# Designing a nanobody against profilin

The target is profilin from Parabasalia.

Target sequence: MSWTQFIDLLGTNITSAGIFRFDGESLAATKDFSITPEETVKLLDMYNKGSAFLSETFTFKGVEYSILRADSENIQMRYHSAGLMVSKCKSCFIFAYHTDRVQAQNCYEAVVHVANILRSYGY

Starting nanobody, numbered sequentially along the chain: EVQLVESGGGLVQPGGSLRLSCTASGMSSNKFIMGWYRQAPGNQRELAATITGDDIPLYADSVKGRFTISRDKNTVYLQMNSLKPEDTAVYYCHLLLFLGGFEPKNYWGQGTQVTVSS

Modelled complex:
Amino acid sequence: MSWTQFIDLLGTNITSAGIFRFDGESLAATKDFSITPEETVKLLDMYNKGSAFLSETFTFKGVEYSILRADSENIQMRYHSAGLMVSKCKSCFIFAYHTDRVQAQNCYEAVVHVANILRSYGY
Amino acid sequence: EVQLVESGGGLVQPGGSLRLSCTASGMSSNKFIMGWYRQAPGNQRELAATITGDDIPLYADSVKGRFTISRDKNTVYLQMNSLKPEDTAVYYCHLLLFLGGFEPKNYWGQGTQVTVSS
């Protein structure tokens, strides 16, 4: 309930998004947006590998995304003009998808902005 | 108990300005996000603008460049410029209060009507 307001803050800069605990439990999400335990493990493993994961890909719902940029908090991925954006907080992560109707930089900035708010309050 | 007191709504012509205010009292934490949601007749309540306790603002695309949110302690202001008929709605003050548990608490004001009409 209260977590859905953070999805509202992402606005029109995402197509689908969710906020998940590290076990993959959804705290809030847009309609029909979910992540499997297998996908959750892979995402968290990418953060644990450091710079080595830059040569990897990430498969989400049968589509293989290339890593466009990454750091200890943020991973941006691309498939043609569509993309994924992940921002890892202390106890949760924001995971967003955008189609070609949304610019990747706008999605990146919106997700990072909301993640920074969560981090500032201890999440 | 937490209470939100809103003011500043009214009737204005297109192109005009209004300033909304909302004061939160009874808060037991200084960690919060305050802002404004709006609801037009027949529509869902939607975000207009929010501001964090560190004065970081966020705006809906529909109001960017026209609305400015600001904060002085527990009072939040929404300066609404270049108002359009589409901005006509009940504006609800919203408080998200972080009390140290995992779920923050939501509080809503009673709403103040903004009408943009010639």

Nothing here has been tested at the bench: the structures and all effects on binding are a model's predictions.

## CDR3 and the other binding loops

The first template is the starting nanobody, which has no reliable placement on profilin, so none of its residues has known contacts. Leu58Val/Leu96Gly/Glu103Met changes one position in CDR2 and two in CDR3. Is this design predicted to improve on the template?

Result: No, it is a step backward. The complex remains uncertain, leaving no contacts to explain the decline.

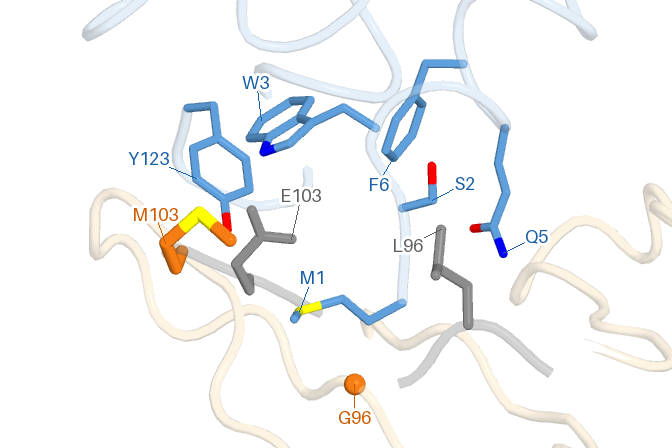
Glu103Met and Leu96Gly near target Ser2, Trp3, Gln5 and Phe6, with old side chains gray, new ones orange and target residues blue. Only one of the repeated predictions is pictured each time, with dashes for its possible hydrogen bonds; the text follows the consensus of the predictions, so the two can differ.

Phe32Gly/Phe98Lys removes aromatic rings from CDR1 and CDR3, neither with an established partner. Is it expected to hurt binding?

Result: Yes, predicted binding suffers, and the placement is still unsettled. Losing nonpolar surface may matter, but the two mutations cannot be separated.

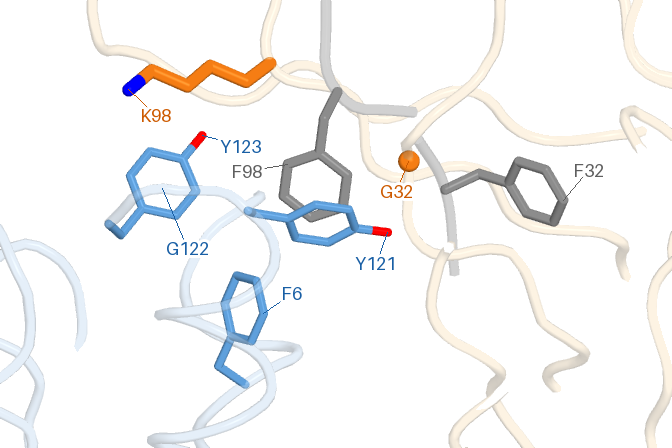
Phe98Lys and Phe32Gly near target Phe6, Tyr121 and Tyr123.

Phe98His changes the same CDR3 residue alone, offering a smaller, more polar ring. Does predicted binding go up, go down or stay flat?

Result: Down, again without a trustworthy complex. Both polar replacements appear in poorer designs, which suggests that position 98 prefers a hydrophobic side chain.

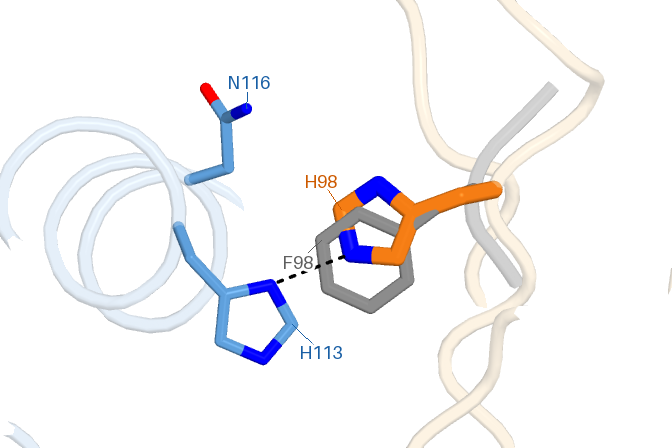
Phe98His near target His113 and Asn116, with the old binder laid onto the new pose.

Pro104Leu replaces a CDR3 proline, also without known contacts, in the unchanged starting template. Is the design predicted to lose affinity?

Result: No, it gains a great deal of predicted affinity, and a credible complex emerges. Leu104 nestles against Ser2, Trp3 and Phe6 in the target's N-terminal helix, while its backbone hydrogen-bonds to Ser2. Leucine probably suits this patch because it supplies a flexible hydrophobic side chain and frees the backbone, which in proline is constrained and has no amide hydrogen. This design becomes the template.

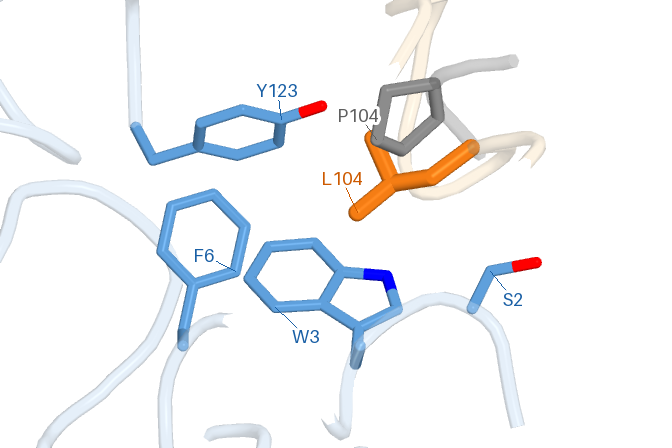
Pro104Leu beside target Ser2, Trp3, Phe6 and Tyr123.

## The loops facing the terminal helices

Asp54Asn/Leu58Ser alters CDR2. Asp54 only grazes target Ser120, while Leu58 rests against target Leu9 and His113. What is the predicted effect on complex formation?

Result: Complex formation is predicted to be favoured. Ser58 hydrogen-bonds to target His113, Asn54 still only grazes Ser120, and binder Asn106 gains a hydrogen bond to target Gln5. A hydroxyl may suit the histidine better than leucine does, although removing the charge at 54 could also contribute. Both mutations join the template.

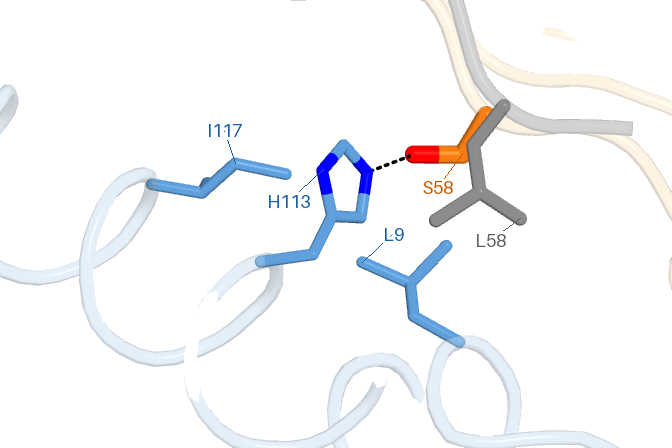
Leu58Ser beside target Leu9, His113 and Ile117.

Next comes Gly53Trp/Leu96Gln. In CDR2, the backbone of Gly53 hydrogen-bonds to target Tyr121; in CDR3, Leu96 lies against target Gln5 and Phe6. Is this predicted to be an improvement?

Result: No, it is a large step backward, and the model can no longer place the nanobody with confidence. Tryptophan may crowd Tyr121, or glutamine may be too polar beside Phe6. Either could be responsible.

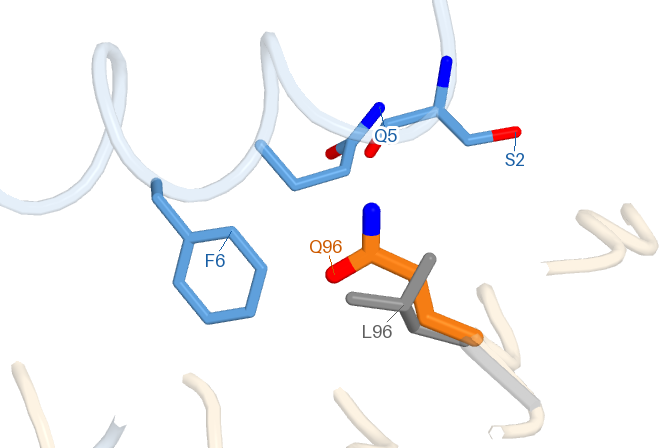
Leu96Gln near target Ser2, Gln5 and Phe6, with the variant laid onto the earlier design's pose.

Lys31Thr/Leu104Pro shortens a CDR1 residue that leans on target Tyr121 and restores proline where leucine meets target Ser2, Trp3 and Phe6. Does the model expect this to hurt binding?

Result: Yes, badly, and the complex again becomes uncertain. Since leucine alone established the interface earlier, its removal is the likely cause, though Thr31 may add to the damage.

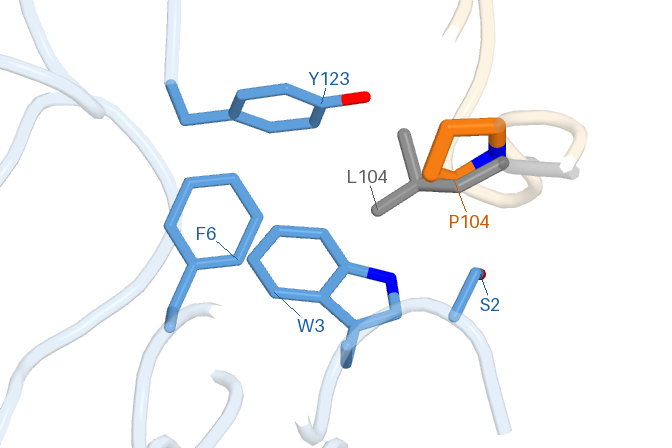
Leu104Pro near target Ser2, Trp3, Phe6 and Tyr123.

Ser58Gly/Gly101Gln/Asn106Tyr changes residues that all make hydrogen bonds to the target: Ser58 to His113, the backbone of Gly101 to Tyr123, and Asn106 to Ser2 and Gln5, which it also presses against. Is predicted binding up, down or flat?

Result: Far down. Gly58 merely brushes target Leu9 and His113, and Gln101 hardly reaches Tyr123. Tyr106 stays against Gln5 and bonds to its backbone, but loses Ser2. Elsewhere, binder Tyr37 lets go of target Gln5, and binder Thr50 of target Leu9.

New contacts do form, from binder Ile56, His94 and Gly100 to target Ile117, Gln5 and Tyr123, respectively. They apparently cannot make up for the disrupted hydrogen bonds, and no single mutation can be blamed.

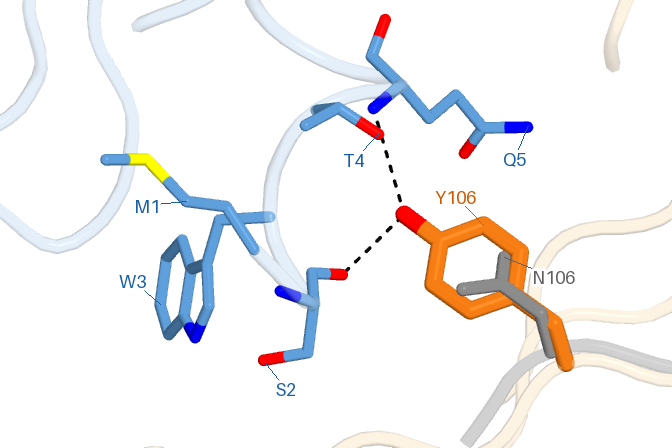
Asn106Tyr beside target Met1, Ser2, Trp3 and Gln5.

## CDR1 and the target's aromatic residues

Asn30Asp adds a negative charge at a CDR1 position that has no lasting contact with profilin. Is affinity predicted to fall?

Result: No, predicted affinity is about the same. Asp30 also stays clear of the target, which probably explains the tolerance. The template keeps Asn30.

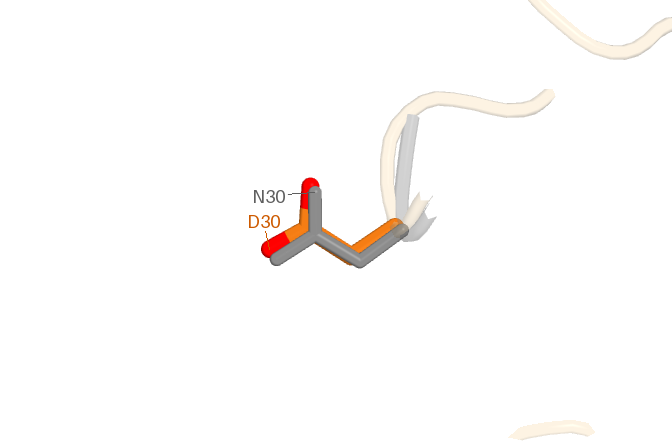
Asn30Asp, with no target residue close enough to be drawn.

Phe32Leu/Leu104Phe trades aromatic and aliphatic side chains. The backbone of Phe32 bonds to target Tyr121, while Leu104 contacts target Ser2, Trp3 and Phe6 and bonds to Ser2 through its backbone. How is complex formation expected to respond?

Result: It is predicted to be strongly disfavoured. Leu32 keeps its backbone bond. Phe104 still touches Ser2 and Trp3 but loses the hydrogen bond and the contact with Phe6. Binder Lys31 also parts from target Tyr121, and binder Tyr37 from target Gln5 and Asp8. The rigid ring may shift the nanobody's seating, though losing the ring at 32 could matter too.

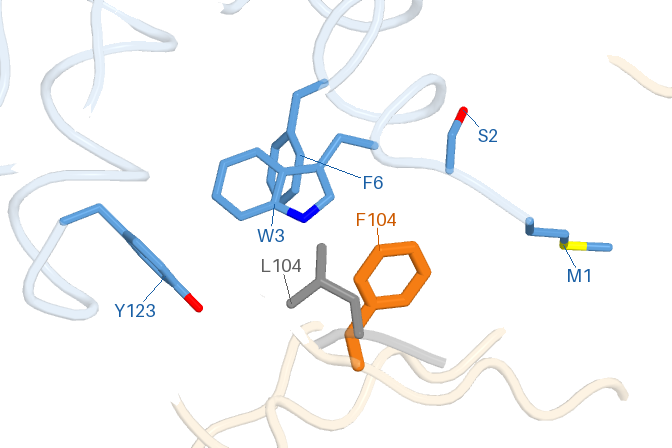
Leu104Phe beside target Met1, Ser2, Trp3, Phe6 and Tyr123.

Phe32Tyr/Gly53Ser/Asn106Ser places a hydroxyl in each CDR. Phe32 and Gly53 bond to target Tyr121 through their backbones, while Asn106 bonds to target Ser2 and Gln5 and lies against the latter. Is this design predicted to beat the template?

Result: Yes, it is an improvement. The backbone bonds to Tyr121 persist, and Ser53 adds a side-chain hydrogen bond to that residue. Binder Asn54 now bonds to target Ser120, and binder Ile56 settles against target Ile117. Ser106 only skims target Met1 and Ser2, so the former bonds there seem dispensable. A closer fit of CDR2 along the C-terminal helix plausibly explains the gain, but the mutations arrive together. All three are carried forward.

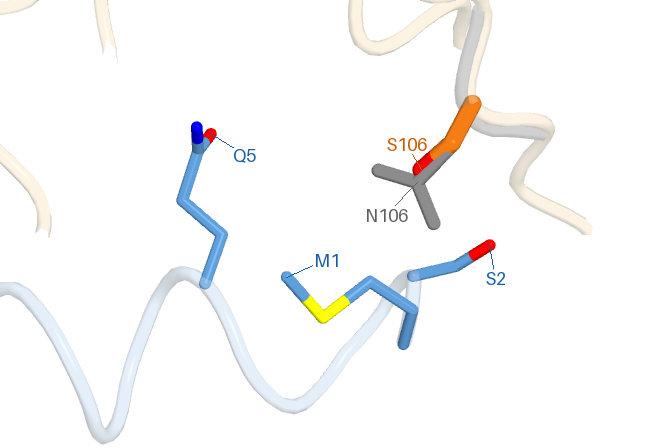
Asn106Ser near target Met1, Ser2 and Gln5.

## Around the C-terminal helix

Ile56Val trims a methyl group from the CDR2 residue resting on target Ile117. Is that predicted to hurt binding?

Result: No, predicted binding is essentially unchanged. Val56 makes only glancing contact with target His113 and Ile117, and binder Asn54 loses its bond to target Ser120. These contacts therefore seem to contribute little. The template retains Ile56.

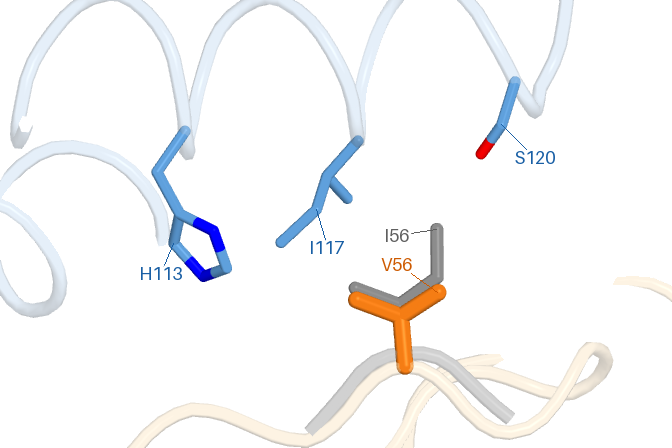
Ile56Val near target His113, Ile117 and Ser120.

Ser53His/Asn54Gly/Ser58Gln replaces CDR2 residues that hydrogen-bond to target Tyr121, Ser120 and His113, respectively. Does the model put binding up, down or flat?

Result: Down. His53 keeps the backbone bond and lies against Tyr121, but lacks serine's side-chain bond. Gly54 has no persistent contact, and Gln58 spreads over target Leu9, His113 and Ile117 without bonding to the histidine. Binder Lys31, Tyr37 and Ile56 also lose their packing against target Tyr121, Asp8 and Ile117, respectively. Bulkier residues seem a poor substitute for short hydrogen-bonding ones here, although each mutation's share is unknown.

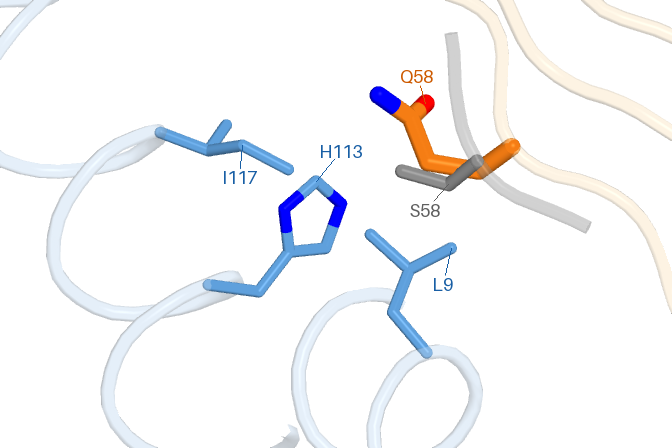
Ser58Gln beside target Leu9, His113 and Ile117.

Thr52Asn/Leu104Phe involves both of the target's terminal helices. Thr52 sits against target Ile117 and Tyr121, while Leu104 touches target Ser2 and Trp3 and keeps its backbone bond to Ser2. Is the design expected to lose affinity?

Result: Yes, the predicted loss is large. Asn52 retains Tyr121 but not Ile117. Binder Ile33 loses contact with target Tyr121, and binder Asn54 its bond to target Ser120. Phe104 reaches target Ser2, Trp3, Phe6 and Tyr123, yet again lacks the backbone bond. Both designs containing Phe104 fare much worse, suggesting that wider contact does not replace leucine's fit, though phenylalanine is never tried alone.

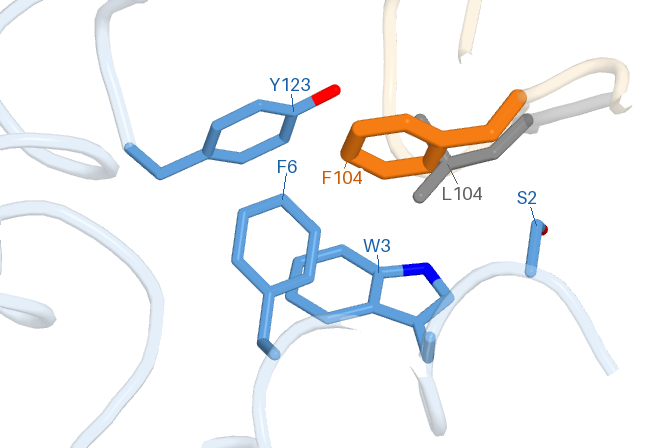
Leu104Phe beside target Ser2, Trp3, Phe6 and Tyr123.

Tyr32Phe removes the hydroxyl from a CDR1 residue whose backbone bonds to target Tyr121. What does the model predict for complex formation?

Result: It is predicted to be essentially unaffected. Phe32 makes the same backbone bond. The hydroxyl thus appears unimportant, and the earlier three-mutation gain probably comes from Ser53, Ser106 or both. The template keeps Tyr32.

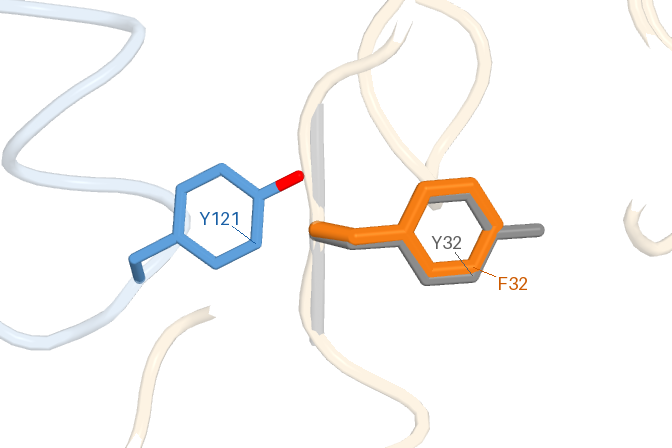
Tyr32Phe beside target Tyr121.

## The interface as a whole

The best design carries Phe32Tyr/Gly53Ser/Asp54Asn/Leu58Ser/Pro104Leu/Asn106Ser. It is predicted to bind far better than the starting nanobody, with a confidently modelled interface.

Final sequence: EVQLVESGGGLVQPGGSLRLSCTASGMSSNKYIMGWYRQAPGNQRELAATITSNDIPSYADSVKGRFTISRDKNTVYLQMNSLKPEDTAVYYCHLLLFLGGFELKSYWGQGTQVTVSS

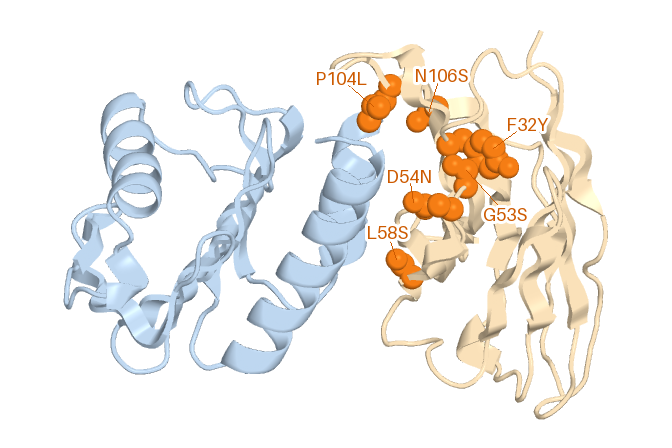
The final complex, with the target pale blue, the binder pale orange and side chains that differ from the start as orange spheres.

Against profilin's N-terminal helix and nearby aromatic residues, the predictions favour a hydrophobic CDR3. Leucine at 104 has the clearest support, touching target Ser2 and Trp3 and bonding to Ser2 through its backbone. Binder Leu96 and Phe98 cover target Phe6, with Phe98 also reaching Tyr121 and Tyr123. Binder Phe102, never varied, lies among target Trp3, Arg21, Leu27, Ser91 and Tyr123. Also unvaried, binder Tyr37, Asp61 and His94 hydrogen-bond to target Asp8, Thr12 and Gln5, respectively.

Along the C-terminal helix, target Tyr121 is the hub, surrounded by binder Lys31, Ile33 and Thr52 and bonded to the backbones of positions 32 and 53. Here the predictions favour small polar side chains, with serine at 53 for Tyr121 and at 58 for His113, though that evidence comes from combined mutations. The binder tolerates aspartate at 30, phenylalanine at 32 and valine at 56.

The predictions argue against proline at 104 and polar residues at 98. More tentatively, they disfavour phenylalanine at 104, bulky residues at 53 or 58, and giving up Thr52, Leu96 or Gly101.